# Designing a nanobody against a putative ATP-dependent zinc protease domain-containing protein

Target sequence, which may be one domain of the protein: MEERLVIGLVEKVLLENGKEYYAKVDTGADSSSIDKNLVDKLGEKEIISHKMIRSALGRHRRAAILLEIEFKGKKFLEKFTISDRSNLKFKILVGKDILQKEKFLIDPCIERKI

Starting nanobody, numbered sequentially along the chain: QVQLQESGGGLVQAGGSLRLSCAASGNTSSIDLMGWYRQAPGKEREFVAGILNRSTAYADSVKGRFTISRDNAKNTVYLQMNSLKPEDTAVYYCAADDSVLGKRYWGQGTQVTVSS

Folding the sequences together gives this model.
């Protein structure tokens, strides 16, 4: 029986370039996303699909890619939408799609120094 | 519910080849991403190969040696493993993601053993 991992609101993610980044854990987001400029640092990535995102500004299509990530010591292939997060503190957002698939338990009292 | 059944594992000498299959059954209409993971004794499970539509991704350790493919009519994914090394010895698990339910399903695993 595999024990469910406990994570905080900010967690480290190792990306394909061998570098670690801090990701925001966001139970209010339906999809996981990654900053466009960060994707450029990973080399050429094939767009695998698009997702319609509804906001106050209307409907928007966001490209999606597949990324191999290491998260809490486990390696996954996960789908990420590409967005402009250039003015945000966290360039990677882990949303409900990943959180539900991996069955994480979230403890908002866990603090990660960044 | 989705059930995944792996097959094709076994014992093979280094340099040899194996082809794994994973058939998905049940309520598969929302399955998009499928792939293979592996777990060697004493190690964490790790990503090997994945496929969504016609796009593929591979772990660096298997690029150029392994090929993933999918037969959508049969809801079956394959992993052709060539130039096998003892380091490839592991239990190989099929995984499938349901994009509507937000679940990842796992098969029971199939053992691959590569002898020198």
């Amino acid at each position: 029986m595999e024990e469910r991992l406990v994570i905080g609101l900010v967690e480290k993610v190792l990306l394909e370039n061998g570098k670690e980044y801090y990701a925001k854990v966001d139970t209010g987001a339906d999809s996981s996303s990654i900053d466009k400029n960060l994707v450029d640092k990973l080399g050429e990535k094939e767009i695998i699909s698009h997702k319609m995102i509804r906001s106050a500004l209307g409907r928007h299509r966001r490209a999606a890619i597949l990324l191999e990530i290491e998260f809490k010591g486990k390696k996954f292939l996960e789908k990420f939408t590409i967005s402009d997060r250039s003015n945000l503190k966290f360039k990677i957002l882990v949303g409900k799609d990943i959180l539900q698939k991996e069955k994480f338990l979230i403890d908002p009292c866990i603090e990660r120094k960044i | 519910q989705v059930q995944l059944q792996e097959s094709g594992g076994g014992l093979v000498q280094a340099g040899g080849s194996l082809r794994l299959s994973c058939a998905a059954s049940g309520n598969t209409s929302s399955i998009d991403l499928m792939g293979w993971y592996r777990q060697a004794p004493g190690k964490e499970r790790e990503f090997v190969a994945g496929i969504l539509n016609r796009s593929t991704a591979y772990a660096d350790s298997v690029k150029g040696r392994f090929t993933i493919s999918r037969d959508n009519a049969k809801n079956t994914v394959y992993l052709q493993m060539n130039s096998l090394k003892p380091e490839d010895t592991a239990v190989y698990y099929c995984a499938a993601d349901d994009s509507v339910l937000g679940k990842r399903y796992w098969g029971q695993g199939t053992q691959v053993t590569v002898s020198s």

All structures and effects of sequence changes described here are computed predictions, not measurements.

Round 1. The binder's Arg104, in CDR3, forms salt bridges with the target's Glu78 and Glu102, hydrogen-bonds to its Leu77 backbone and rests against its Lys101 despite their like charges. What does R104Q do? Result: Predicted binding is much weaker, and the starting design remains the incumbent. No reliable complex emerges, so new contacts cannot be assigned. Glutamine can donate hydrogen bonds but has no charge, which suggests that the salt bridges matter.

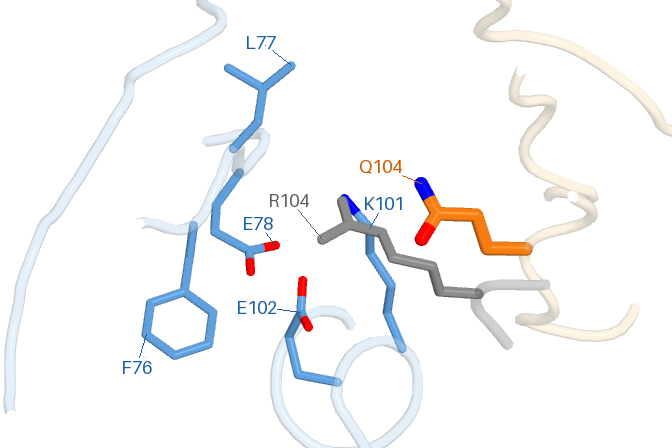
R104Q is shown with the old side chain in gray, the new one in orange and target residues, including Leu77, Glu78 and Glu102, in blue. Throughout, dashed lines are the polar contacts of just the one model drawn; the text follows the consensus of the predictions, so the two can differ.

Round 2. The binder's Tyr58, in CDR2, grazes target Glu68. Its Asp97, in CDR3, sits against target Lys101 in a salt bridge, close to the like-charged target Glu78. How do Y58A and D97L fare together? Result: The modelled interaction gets much weaker, and the nanobody's placement becomes uncertain. Leucine would relieve any repulsion from Glu78 but give up the pairing with Lys101. That may be a poor trade, although losing the tyrosine could also be responsible.

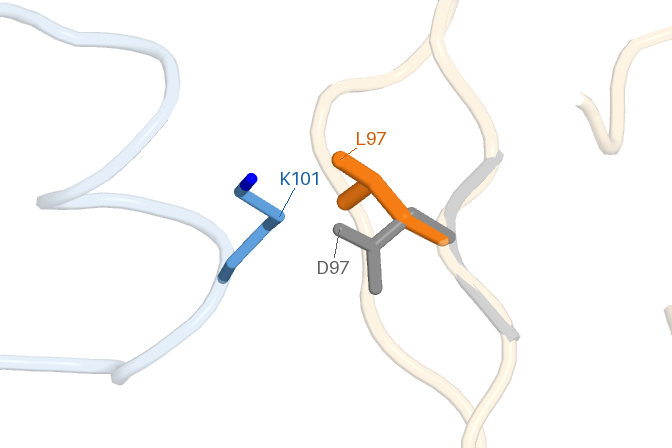
D97L is overlaid on the incumbent's pose beside target Lys101.

Round 3. Ser55, in the binder's CDR2, hydrogen-bonds to target Glu46 and lies against Ile48. What if S55A is combined with R104E, at the position that pairs with target Glu78 and Glu102? Result: The pair is predicted to weaken binding greatly, leaving no dependable arrangement to inspect. A glutamate facing other glutamates probably repels them, and alanine lacks the serine's hydroxyl, but the two effects cannot be separated.

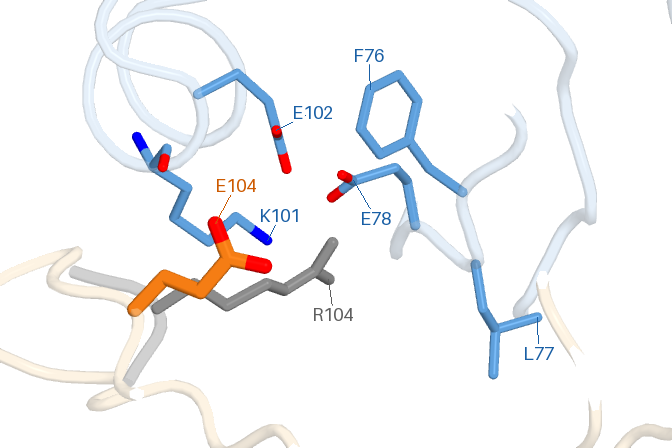
R104E is overlaid on the incumbent's pose near target Glu78, Lys101 and Glu102.

Round 4. What happens when R104Y puts an aromatic ring where the binder's arginine meets target Leu77, Glu78, Lys101 and Glu102? Result: Predicted binding is far weaker, and the complex is poorly defined. Tyrosine offers bulk and a hydroxyl, but these apparently cannot replace a positive group beside the acidic residues.

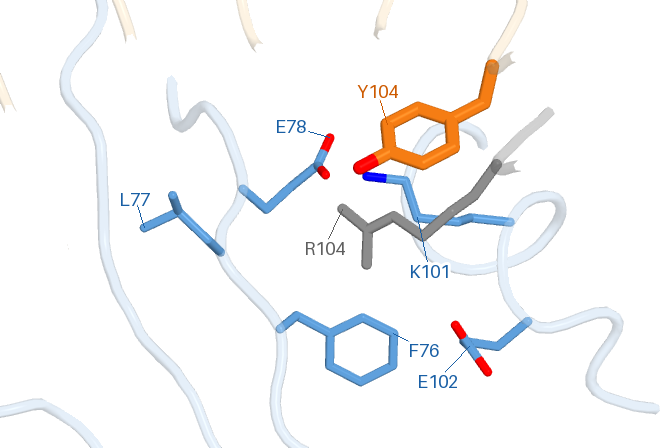
R104Y appears with target Leu77, Glu78, Lys101 and Glu102.

Round 5. Binder Ser55 contacts target Glu46 and Ile48, while Lys103, in CDR3, only brushes target Lys101. What comes of S55K with K103D? Result: The modelled interaction gets far weaker, with no trustworthy geometry. Each new side chain has a charge opposite to that of a target neighbour, so matching charges on paper seems insufficient. Either change could account for the loss.

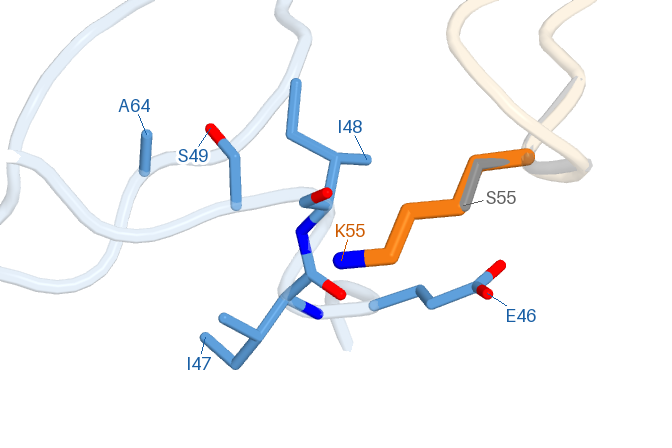
S55K is placed on the incumbent's pose near target Glu46, Ile48 and Ser49.

Round 6. The binder's Gly50, in CDR2, lightly touches target Leu77, and its Gly102, in CDR3, shares a backbone-to-backbone hydrogen bond with target Lys101. What is the effect of adding side chains through G50L and G102S? Result: Binding is predicted to be much weaker, and the binder finds no settled position. Glycine fits tight spaces and permits unusual backbone angles, so crowding or strain at either site is plausible.

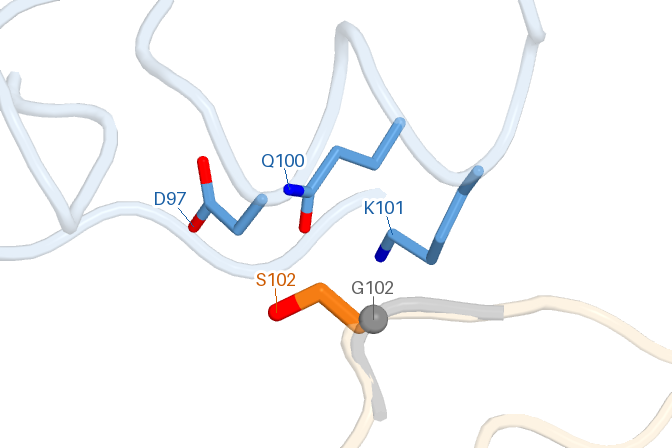
G102S is superimposed on the incumbent's pose with target Asp97, Gln100 and Lys101.

Round 7. What does S55K do alone, replacing the binder's serine beside target Glu46 and Ile48? Result: It is predicted to weaken binding sharply, so a loss like that in round 5 does not require K103D. The new contacts cannot be read reliably. A short hydroxyl side chain may suit the distance to Glu46 better than a long, flexible lysine.

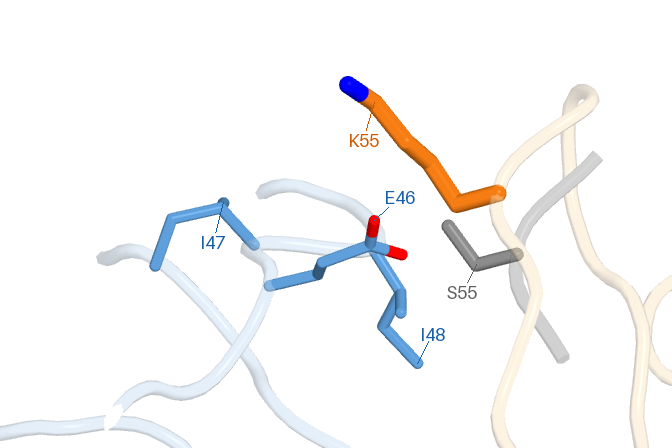
S55K is shown beside target Glu46, Ile47 and Ile48.

Round 8. Binder Arg104 reaches the target's Leu77 backbone as well as Glu78 and Glu102. How does R104V compare? Result: Predicted binding is much weaker, and no convincing complex forms. Valine is short, branched and nonpolar, so it probably leaves those polar groups without a partner.

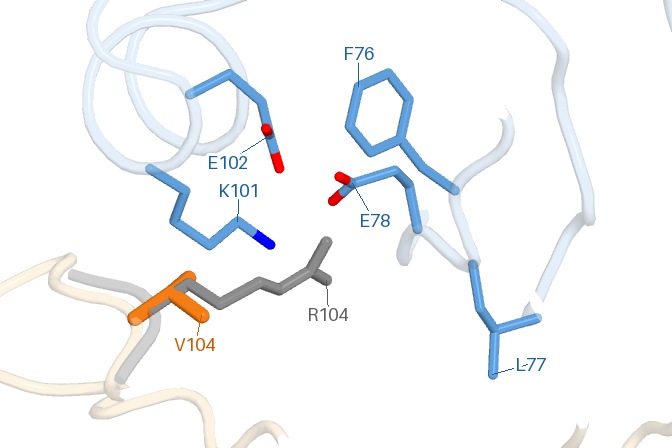
R104V is overlaid on the incumbent's pose near target Leu77, Glu78 and Glu102.

Round 9. What if R104K exchanges the binder's arginine, paired with target Glu78 and Glu102, for another positive residue? Result: The modelled interaction gets weaker, though less so than with glutamine, tyrosine or valine, and the binding geometry is again uncertain. Charge appears to be part of the requirement. Arginine's broad guanidinium group can also bond in several directions, which lysine's compact amine may not reproduce.

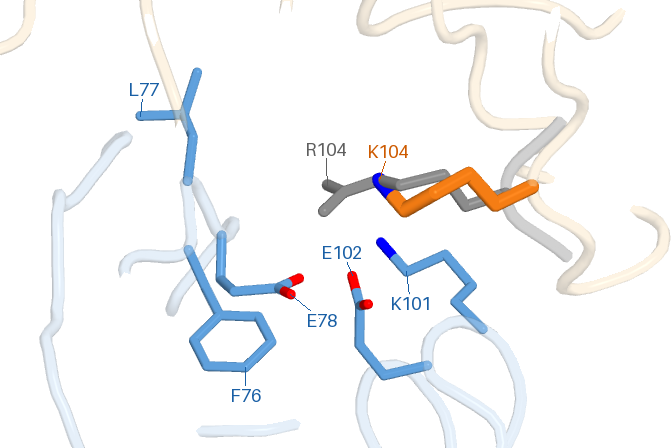
R104K appears among target Leu77, Glu78, Lys101 and Glu102.

Round 10. Binder Gly50 is just within reach of target Leu77. What follows from G50S? Result: The change is predicted to weaken binding greatly, without a clear placement on the target. Even a small side chain may crowd this spot or disturb the nanobody's own structure. That would also fit round 6, which included the larger leucine here.

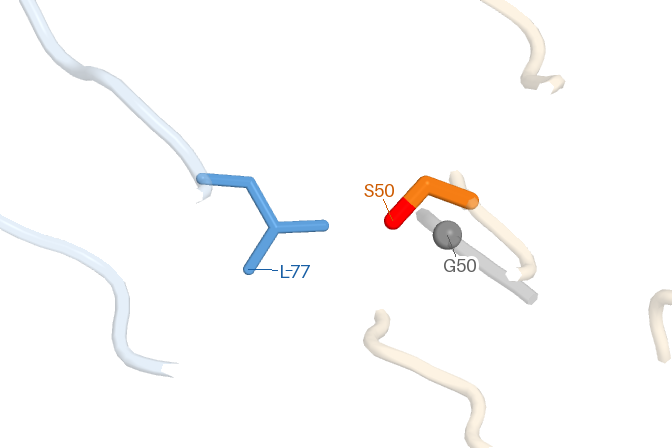
G50S is shown next to target Leu77.

Round 11. Ser99, in the binder's CDR3, has no consistent contact with the target. What does S99P do? Result: Predicted binding is stronger, and this variant becomes the incumbent. Pro99 makes no lasting contact either, but the binder's framework residue Phe47 gains a backbone-to-backbone hydrogen bond with target Lys75. Proline restricts backbone motion and may hold the loop in a favorable shape, although the contacts do not establish this.

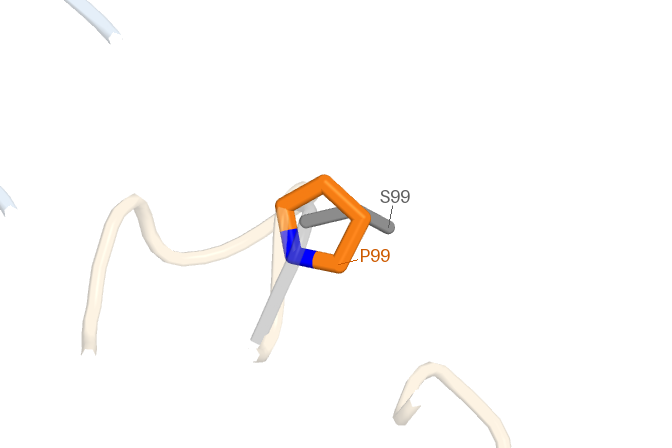
S99P is shown with no target residue near enough to draw.

Round 12. In the new incumbent, Leu52 of CDR2 rests on target Leu66, and binder Gly102 only skims target Gln100 and Lys101. How do L52Y and G102Y fare? Result: The modelled interaction gets stronger, and both changes join Pro99 in the incumbent. Tyr52 lies against target Ile48 and Ser49. Tyr102 spreads over target Lys96, Asp97 and Gln100, and its backbone hydrogen-bonds to that of Lys101. The larger side chains probably cover more of the target's strand and helix surfaces, but neither can be credited alone.

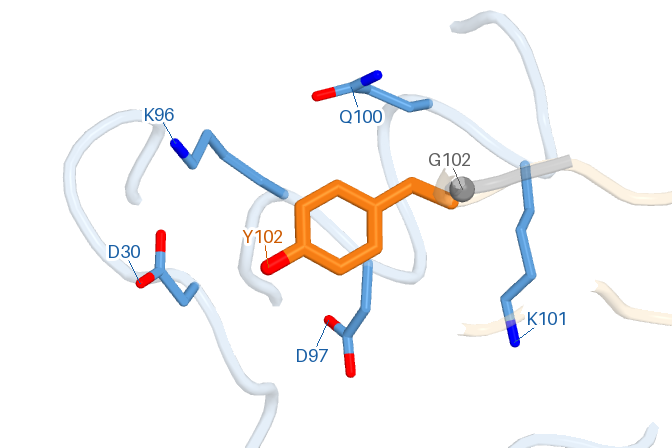
G102Y appears with target Lys96, Asp97, Gln100 and Lys101.

Round 13. The binder's Tyr52 now contacts target Ile48 and Ser49. What happens with Y52T? Result: Predicted binding is far weaker, and the complex is no longer well defined. Threonine retains a hydroxyl but is much shorter, suggesting that this position needs reach and packing surface.

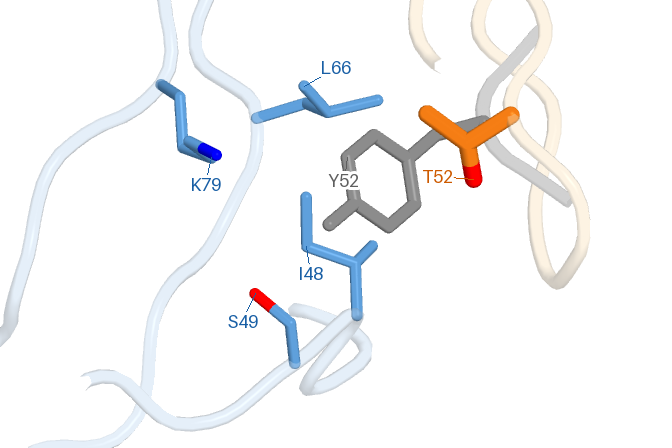
Y52T is laid onto the incumbent's pose near target Ile48, Ser49 and Leu66.

Round 14. Binder Tyr102 lies along target Lys96, Asp97 and Gln100, with a backbone bond to Lys101. What is the effect of Y102K? Result: Predicted binding is about the same, and the incumbent keeps tyrosine. Lys102 preserves those contacts and also touches target Asp30. A ring therefore seems unnecessary, perhaps because lysine's long chain can lie along the same surface.

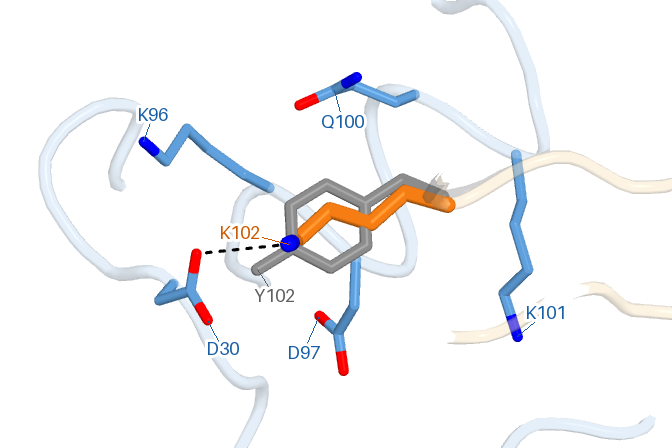
Y102K is shown with target Asp30, Lys96, Asp97, Gln100 and Lys101.

Round 15. Binder Tyr52 meets target Ile48 and Ser49, while Arg104 engages target Leu77, Glu78, Lys101 and Glu102. What do Y52F and R104Y do together? Result: The modelled interaction gets much weaker. Phe52 keeps the tyrosine's contacts and adds target Leu66 and Lys79, but Tyr104 retains only the packing against Lys101. Nearby, binder Asp97 stops packing against Lys101, and Tyr102 loses its backbone bond and its contact with target Asp97. New links from binder Asp32 and Asp97 to target Lys79, and from Tyr102 to target Asp30, do not compensate. Given round 4, removing the arginine is the likelier cause.

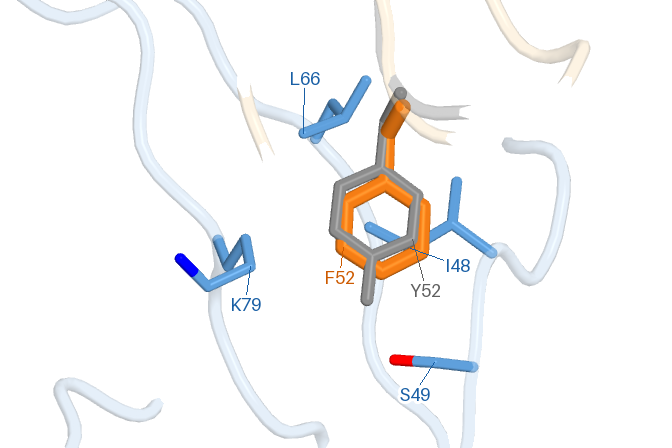
Y52F appears beside target Ile48, Ser49, Leu66 and Lys79.

Round 16. What if Y52M and R104L replace, respectively, the binder's ring beside target Ile48 and Ser49 and its charge beside target Glu78 and Glu102? Result: Together they are predicted to weaken binding greatly, and no credible arrangement emerges. Leucine cannot form salt bridges, which probably explains much of the loss. Methionine's contribution remains unknown.

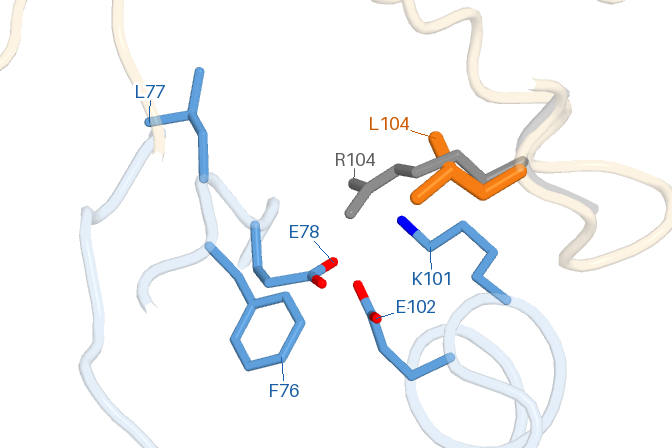
R104L is superimposed on the incumbent's pose near target Leu77, Glu78 and Glu102.

Round 17. Binder Tyr52 sits against target Ile48 and Ser49, and Leu101, in CDR3, makes marginal contact with target Gln100. How does Y52F fare alongside L101I? Result: The modelled interaction is essentially unchanged, and neither change is carried forward. Phe52 and Ile101 touch the same residues as their predecessors. Unless the changes offset each other, the tyrosine's hydroxyl is dispensable, which further implicates R104Y in round 15.

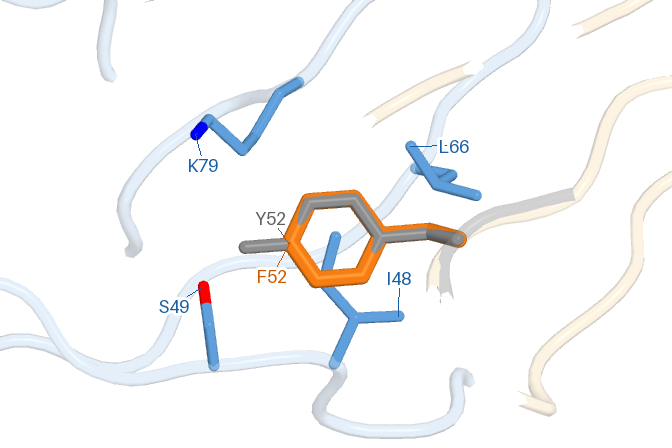
Y52F is shown with target Ile48, Ser49, Leu66 and Lys79.

Round 18. Asp32, in the binder's CDR1, forms a salt bridge with target Lys79, and binder Ser55 hydrogen-bonds to target Glu46. What comes of D32L with S55G? Result: Predicted binding is much weaker, and the nanobody cannot be placed with confidence. Neither replacement can make the original side-chain bond, a likely reason for the loss, though their shares are unresolved.

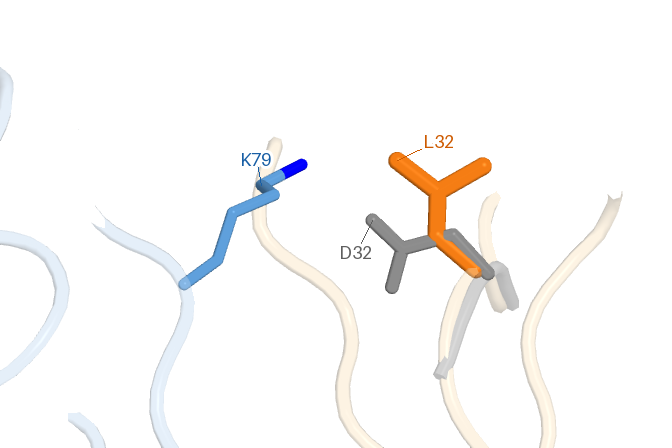
D32L is overlaid on the incumbent's pose beside target Lys79.

Round 19. What happens when S55R replaces the binder's hydrogen-bond partner for target Glu46 with arginine? Result: The modelled interaction gets weaker, so serine stays. Arg55 forms a salt bridge with Glu46 and lies against both it and target Ile48, so the contacts alone do not explain the decline. As with lysine, accommodating a long, flexible side chain may cost more than the charge pairing returns.

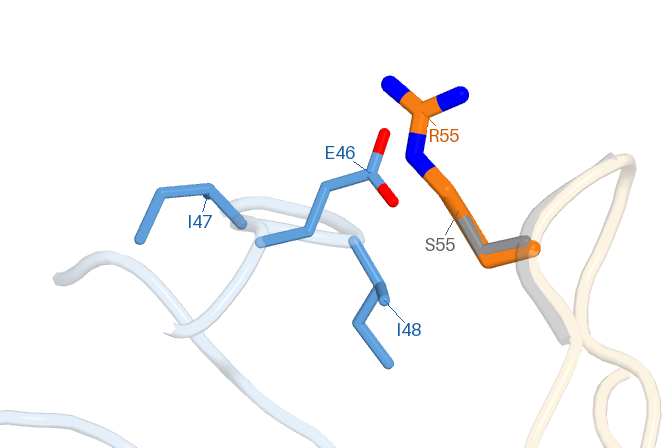
S55R appears next to target Glu46, Ile47 and Ile48.

The best design overall is the incumbent from round 12, carrying L52Y, S99P and G102Y. Its predicted binding is much stronger than that of the starting nanobody, and its interface is modelled with confidence.

Final sequence: QVQLQESGGGLVQAGGSLRLSCAASGNTSSIDLMGWYRQAPGKEREFVAGIYNRSTAYADSVKGRFTISRDNAKNTVYLQMNSLKPEDTAVYYCAADDPVLYKRYWGQGTQVTVSS

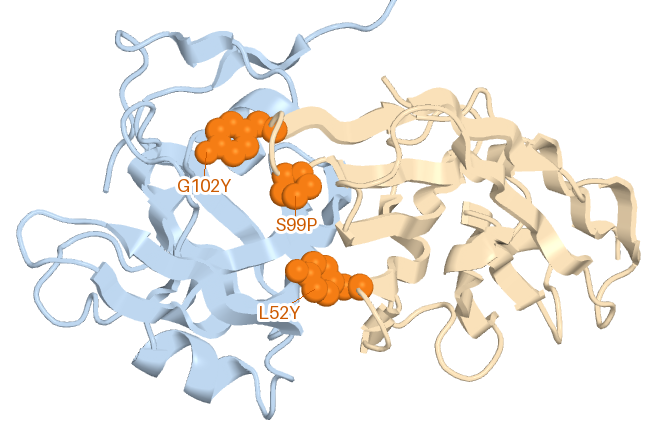
The whole final complex shows the target in pale blue and the binder in pale orange, with side chains that differ from the start as orange spheres.

Against this target, the predictions favor arginine at binder position 104, where it joins the target's Glu78, Glu102 and Leu77 backbone. They also favor glycine at 50, a small hydrogen-bonding serine at 55 and proline at 99. Position 52 suits an aromatic ring against target Ile48 and Ser49, while 102 accepts tyrosine or lysine along the target's helix.

The best model also retains salt bridges from binder Asp32 and Asp97 to target Lys79 and Lys101, respectively, though these aspartates are changed only in combination with other positions. Binder Leu33, Phe47 and Ala57 provide nonpolar packing around target Leu77, Tyr37 bonds to that residue's backbone, and Glu44 pairs with target Lys74, all untested by substitution.

The predictions argue against replacing binder Arg104, even with lysine, adding a side chain at 50, shortening 52 to threonine or placing a long positive residue at 55, despite the opposite charge nearby.